Researcher: The target is a Tox-REase-5 domain-containing protein from Gordonia bronchialis: MIAIGAARFDGRAPDGVLVSTFSGYDPKVTSAGTFTLSWPGTGEMVQRAQTQIRATSDPIRWVFDGKRAADAAVALLRSEGITGIQVVHVPA

The starting nanobody, numbered sequentially along its chain, is: QVQLVESGGGLVQAGGSLRLSCAASGIISSINAMGWYRQAPGKERELVAGIDLGDGSTYYADSVKGRFTISRDNAKNTVYLQMNSLKPEDTAVYYCAAARPGSALVDYWGQGTQVTVSS

Predicted complex (target, then binder):
Amino acid sequence: MIAIGAARFDGRAPDGVLVSTFSGYDPKVTSAGTFTLSWPGTGEMVQRAQTQIRATSDPIRWVFDGKRAADAAVALLRSEGITGIQVVHVPA
Amino acid sequence: QVQLVESGGGLVQAGGSLRLSCAASGIISSINAMGWYRQAPGKERELVAGIDLGDGSTYYADSVKGRFTISRDNAKNTVYLQMNSLKPEDTAVYYCAAARPGSALVDYWGQGTQVTVSS
């Protein structure tokens, strides 16, 4: 775990990118491809993203083990106007 | 599917230099980044230096900037860590690491090589 101010990350990948991992998020994605609005995790992801981009200009990667969740996270960050976080899907 | 073999560790006096090598073999087209992590007793393993195998961009931890240089030999699928102006604080086991595109963190680790810097 890496802390930069209030931001937390799981570690740095060999390319130097700060990484946060997200597991088991697919069930929270609706048939429309978005995270369930009533789920507290949706707002928590937005707040985490904002905290992370405020804390550092270093590259940030969010890694999801589910493709549906990764795609929904891209849409969520875009809808919030958040840039500077690369979202990727890595199958478990 | 990828094997990493480190060499070049050892005992060196403070102010001295060492060069670590990491040879990658196996399905090496599946990795896009390599780096060196280190772990001192009682501490967490930390990324020391890294290199993107696609564009050659590098990363260095603040504690080693200006003293360590990561490089690669594309023909040999080998990355090097040149460690200059070594300090006792650099004493650690150094691990080569590699990651596939989009990997969470590290997909492959080497066995580790001990670096000991005496005063």

Modeller: All structures and binding outcomes here are computed predictions, not measurements.

Researcher: What does A104P do in the nanobody's CDR3?

Modeller: Predicted affinity is essentially unchanged. Proline rests against the target's Val63, as alanine does, so the parent sequence stays.

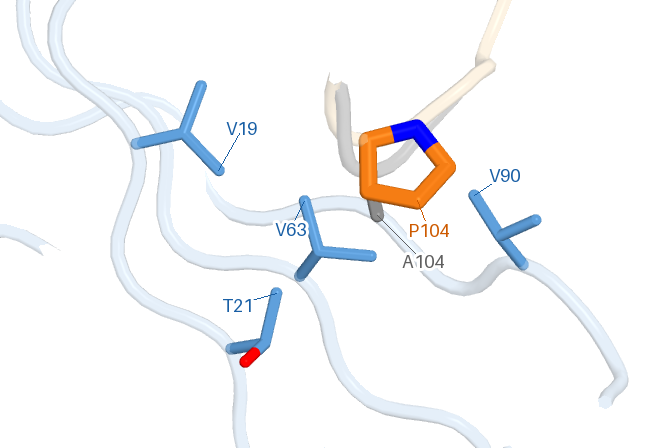
A104P, with the old side chain gray, the new one orange, and target Val19, Thr21, Val63 and Val90 blue. The close-ups each come from a single predicted structure, whose polar contacts are dashed; a bond that most other predictions lack is treated as absent in the text.

Researcher: What about G50I in CDR2?

Modeller: Predicted affinity decreases sharply. Binder Gly50 grazes the target's Pro14, while the mutant has no reliable pose. A branched side chain may not fit there.

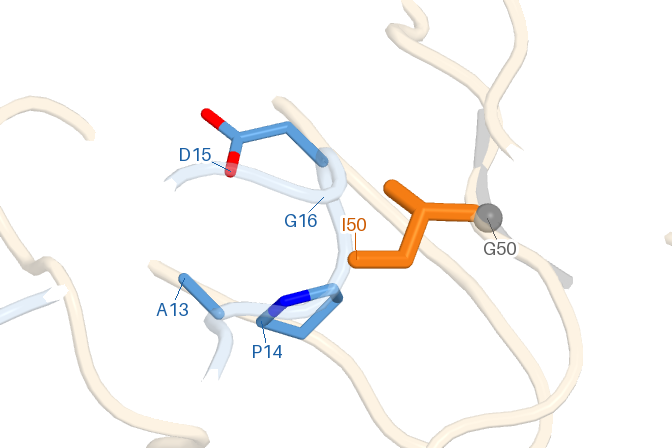
G50I overlaid on the parent pose, near target Pro14 and Asp15.

Researcher: And A33R/G35I in CDR1?

Modeller: The predicted effect is strongly negative. Binder Ala33 lies against target Pro14 and Asp15, and Gly35 brushes Pro14. Arginine could in principle pair with the aspartate, but no convincing complex forms, perhaps because of the added bulk.

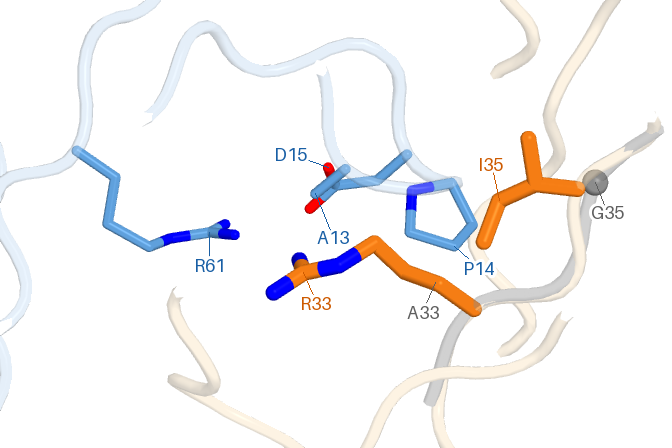
A33R/G35I overlaid on the parent pose, near target Pro14 and Asp15.

Researcher: How does G35W/A104T fare?

Modeller: This is expected to be a much weaker binder, with no dependable pose. Tryptophan puts a large ring system beside target Pro14, and threonine brings a hydroxyl toward Val63. Their effects cannot be separated.

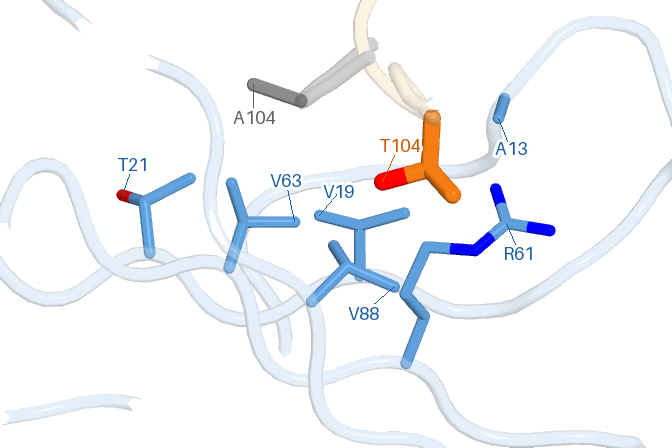
A104T overlaid on the parent pose, near target Val19 and Val63.

Researcher: What happens with A99V in CDR3?

Modeller: Predicted affinity decreases. Valine keeps alanine's contact with target Pro14, and binder Tyr59 gains one with Asp15. However, binder Ala33 loses Pro14 and Asp15, and Leu105 loses Arg12. The extra methyl groups may disturb the surrounding fit.

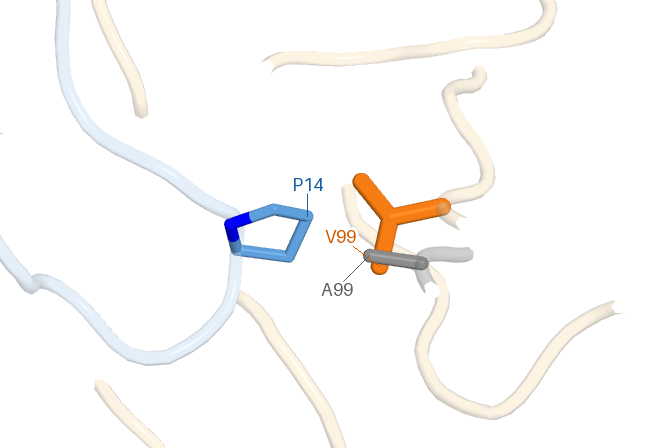
A99V beside target Pro14.

Researcher: And Y59N/S103L/A104F?

Modeller: The predicted effect is large and negative, and the pose is unresolved. In the parent sequence, CDR2's Tyr59 hydrogen-bonds to target Arg12 and lies against Arg12 and Gly16, which the shorter asparagine may be unable to match. The other substitutions add bulk near target Arg61 and Val63 and could also contribute.

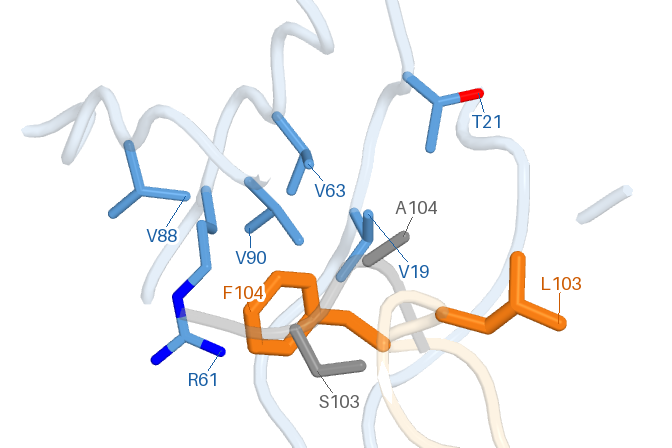
S103L/A104F near target Arg61, Val63 and Val90.

Researcher: What does G35L/A104S give?

Modeller: A much weaker binder is expected, without a credible pose. Leucine may crowd target Pro14, while serine offers a polar group to the nonpolar Val63.

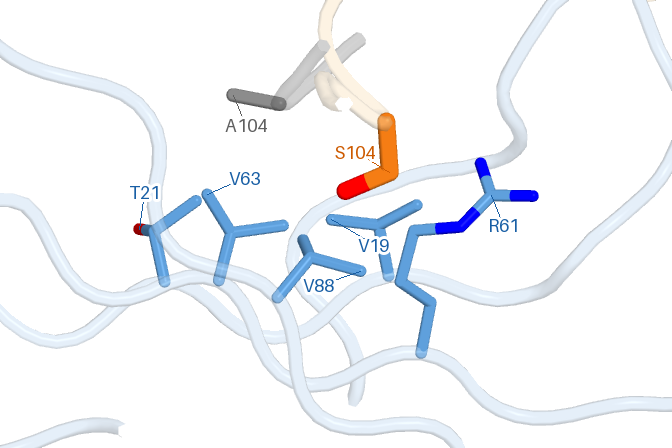
A104S overlaid on the parent pose, near target Val19 and Val63.

Researcher: How about S103G/L105I in CDR3?

Modeller: The predicted effect is neutral, so the parent sequence stands. Isoleucine preserves leucine's packing against target Gly11, Arg12, Ala13 and Val19, and adds Asp10. Serine's faint contacts with target Arg61, Val63 and Val90 shrink to Val90 alone with glycine.

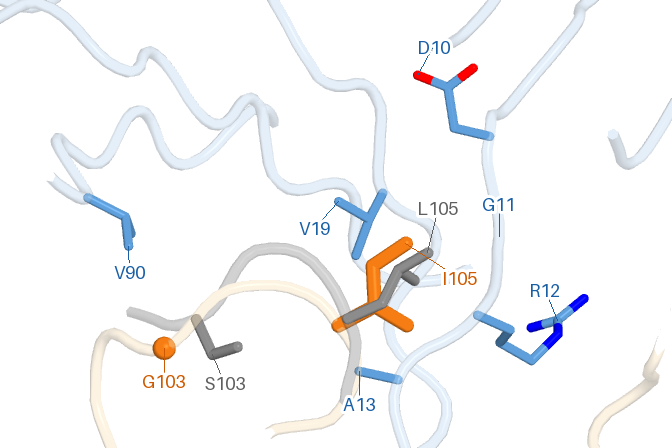
S103G/L105I with target Asp10 through Ala13, Val19 and Val90.

Researcher: And G35S/G50S?

Modeller: Predicted affinity decreases steeply. Both binder glycines border target Pro14, and with serines in their place no trustworthy pose emerges.

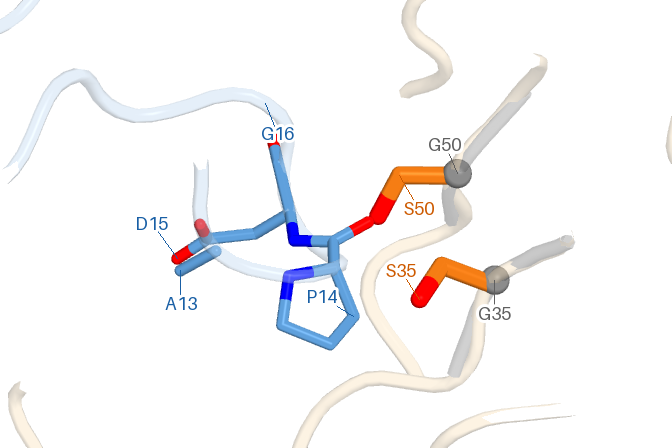
G35S/G50S overlaid on the parent pose, near target Pro14 and Asp15.

Researcher: What about G35S alone?

Modeller: Its predicted effect is also strongly negative, again without a settled pose. Even a small side chain is poorly tolerated at binder position 35, suggesting that the space beside target Pro14, or the local backbone shape, requires glycine.

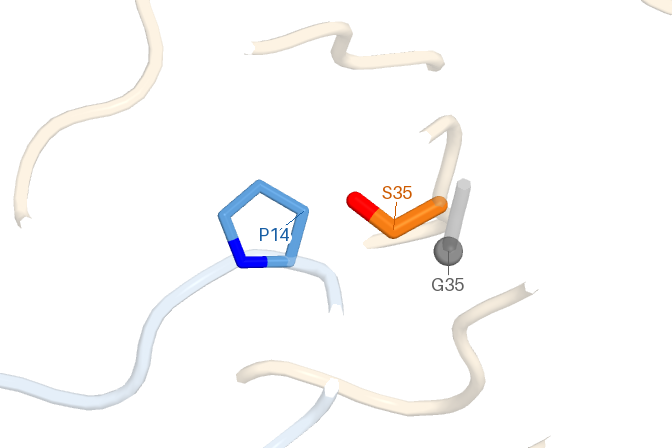
G35S beside target Pro14.

Researcher: How does G35Q/I51L/A104Y compare?

Modeller: It is expected to be a far weaker binder, and its placement is uncertain. In the parent sequence, Gly35 and CDR2's Ile51 skim target Pro14, and Ala104 meets Val63. Losing Gly35 could suffice, so this says little about the other substitutions.

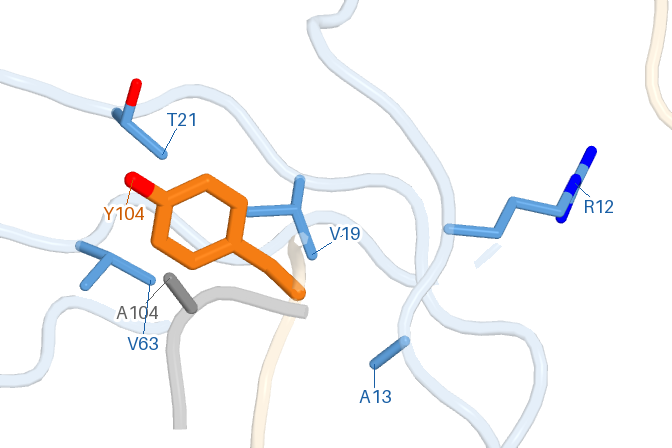
A104Y near target Val19, Thr21 and Val63.

Researcher: And G50D?

Modeller: Predicted affinity decreases greatly, leaving no reliable pose. Aspartate brings bulk toward target Pro14 and a negative charge near Asp15. Since isoleucine also fares badly, limited room is the simpler inference.

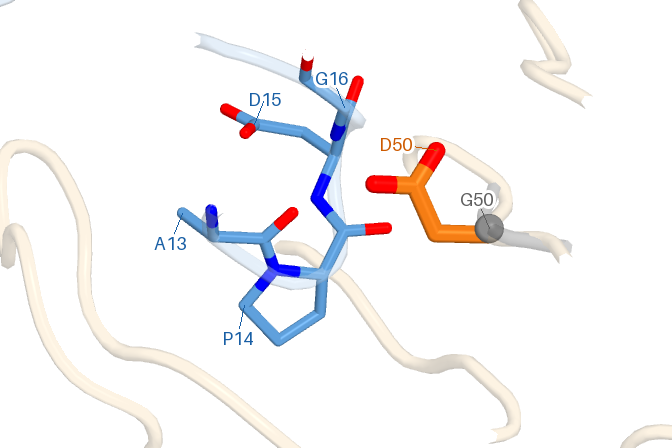
G50D overlaid on the parent pose, near target Pro14 and Asp15.

Researcher: What does G102I do in CDR3?

Modeller: Predicted affinity increases, and this mutant becomes the parent sequence. Glycine lightly touches target Val88 and Val90, and isoleucine just brushes Val90, so the contacts do not explain the gain. Isoleucine might restrain the loop.

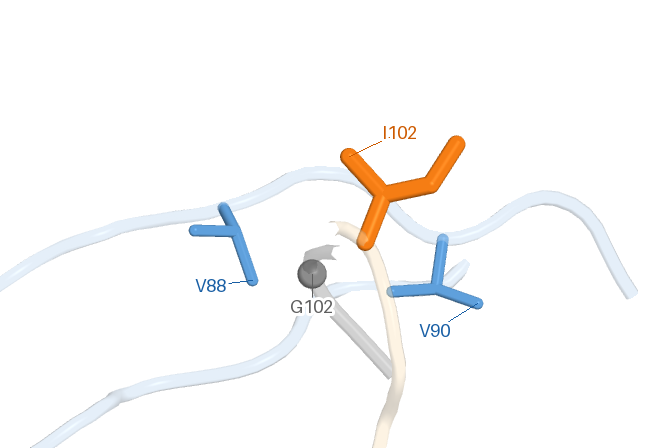
G102I near target Val88 and Val90.

Researcher: What about M34F/L105F?

Modeller: The predicted effect is negative. In CDR1, binder residue 34 only grazes target Pro14 either way. Phe105 keeps target Gly11, Arg12 and Ala13 but loses Val19, so a flat ring may fit less well than leucine, though M34F could share the cost.

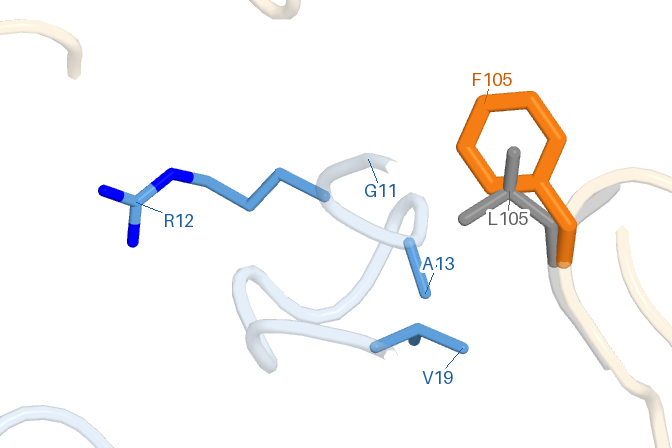
L105F with target Gly11, Arg12, Ala13 and Val19.

Researcher: And Y59G/L105R?

Modeller: Expect a far weaker binder, with no convincing pose. Glycine removes the ring and hydroxyl that meet target Arg12. Arginine replaces leucine's nonpolar packing with a positive charge near that same target arginine. Either could hurt.

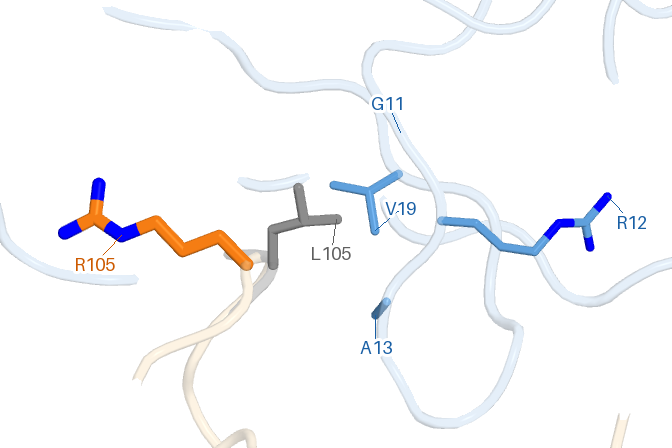
L105R overlaid on the parent pose, near target Arg12 and Val19.

Researcher: How does A33N/I51V/S103E turn out?

Modeller: Predicted affinity decreases substantially. Binder Asn33 keeps target Pro14 but loses Asp15, and Val51 still skims Pro14. Glu103 only brushes target Ala13 and Arg61, forming no salt bridge. Binder Tyr59 gains Asp15, but framework Tyr37 loses Pro14 and Leu105 loses Ala13, suggesting a looser fit overall.

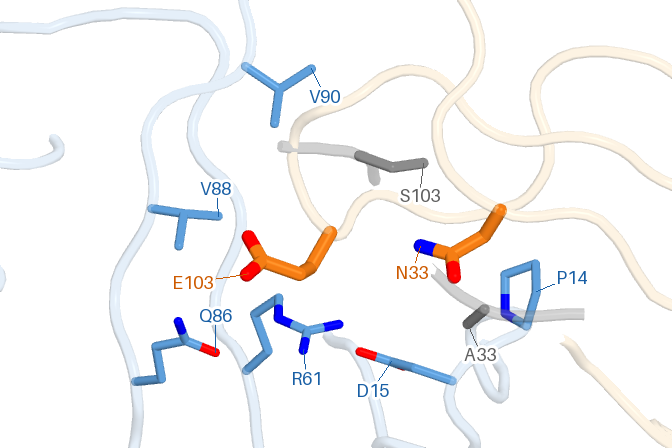
A33N/S103E near target Pro14, Asp15 and Arg61.

Researcher: What about G50S/S103F/L105I?

Modeller: The predicted effect is heavily negative, and the pose shifts. Binder Ser50 now packs against target Pro14 and hydrogen-bonds to its backbone. Phe103 lies against target Arg61, Val88 and Val90, its backbone bonding to Arg61, and binder Arg100 bonds to the backbone of Pro91.

However, Ile105 retains only target Val19. Binder Tyr59 loses its hydrogen bond to Arg12, Ala33 loses Asp15, and Tyr37 loses Pro14. The new contacts apparently cannot make up for the weakened hold on the target's Gly11 to Asp15 stretch.

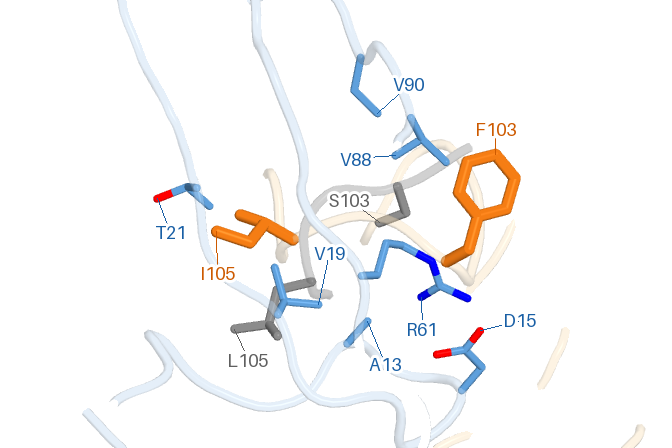
S103F/L105I with target Val19, Arg61, Val88 and Val90.

Researcher: And I28T/I51L/D52S?

Modeller: This is expected to be a stronger binder, and it becomes the parent sequence. Binder residue 51 goes from grazing target Pro14 to forming a backbone-to-backbone hydrogen bond with it. Ser52 lightly touches target Asp15. Asp52 makes no steady contact in the parent sequence, but sits near Asp15 in the starting design, so removing its charge may ease repulsion. CDR1 residue 28 has no lasting target contact either way. No single substitution can take the credit.

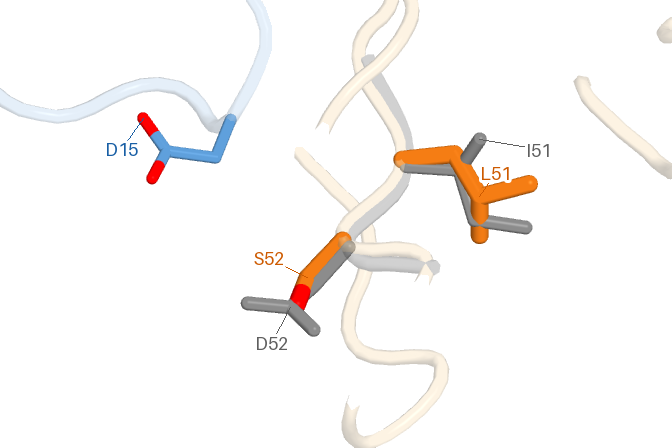
I51L/D52S near target Asp15.

Researcher: What does A97G/P101S do in CDR3?

Modeller: Predicted affinity increases, so both substitutions are kept. Gly97 gives up alanine's faint contact with target Pro14, while Ser101 brushes Pro14 and Val90, where proline has no steady contact.

The pose shifts: binder Ile102 now packs against Pro14, Tyr59 against Asp15, and Arg100 hydrogen-bonds to the backbone of target Pro91. Binder Ala33 loses Asp15, Tyr37 loses Pro14, and Glu44 loses a hydrogen bond to the backbone of target Met1. Together, the substitutions may give CDR3 the flexibility to settle more closely.

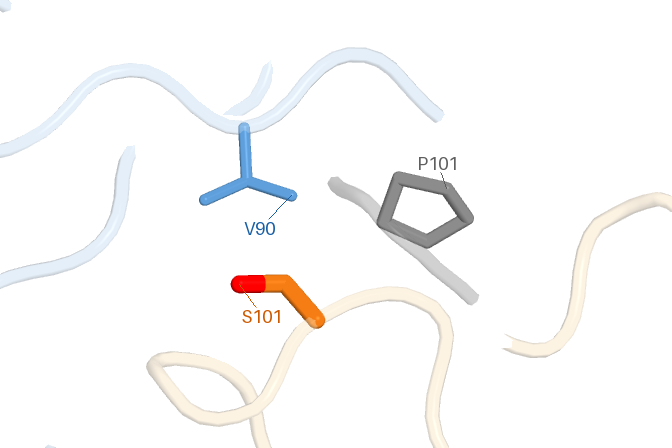
P101S near target Val90, with the previous binder overlaid on the new pose.

Researcher: Which design is best overall?

Modeller: The one carrying I28T/I51L/D52S/A97G/P101S/G102I. It has a confidently modelled interface and is expected to be a much stronger binder than the starting nanobody: QVQLVESGGGLVQAGGSLRLSCAASGITSSINAMGWYRQAPGKERELVAGLSLGDGSTYYADSVKGRFTISRDNAKNTVYLQMNSLKPEDTAVYYCGAARSISALVDYWGQGTQVTVSS

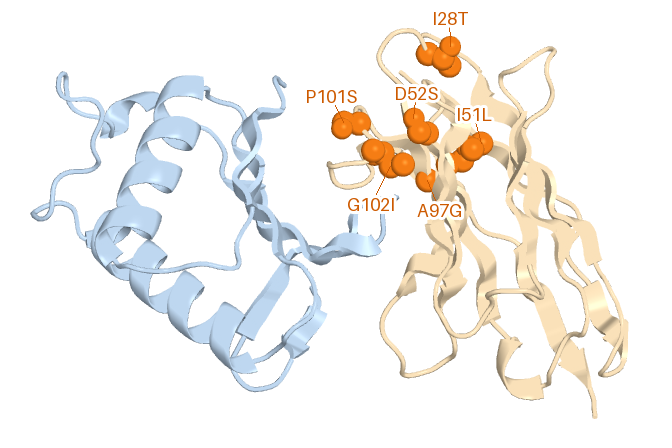
The final complex, with the target pale blue, the binder pale orange and the substituted side chains as orange spheres.

Researcher: What does this target want from a binder?

Modeller: The predictions favor a close, largely nonpolar fit around the target's Pro14, supplied by binder Ala33, Leu47, Ala99 and Ile102. They favor a branched aliphatic residue such as leucine at binder position 105, against the target's Asp10 to Arg12 stretch and Val19. Binder Tyr59 is worth keeping for its packing against target Asp15 and Gly16, although it is never changed alone.

Hydrogen bonds involving backbone atoms complete the modelled interface: binder Tyr37 to target Arg12, Ile102 to Asp15, Ser103 to Arg61, and Arg100 to Pro91. As groups, the predictions also favor Thr28, Leu51 and an uncharged Ser52 in the binder, and Gly97 with Ser101.

Above all, they favor keeping glycine at binder positions 35 and 50. They argue against enlarging Ala99 and, less certainly, against enlarging Ala33, placing an aromatic or charged residue at 105, or bringing negative charge near the target's Asp15.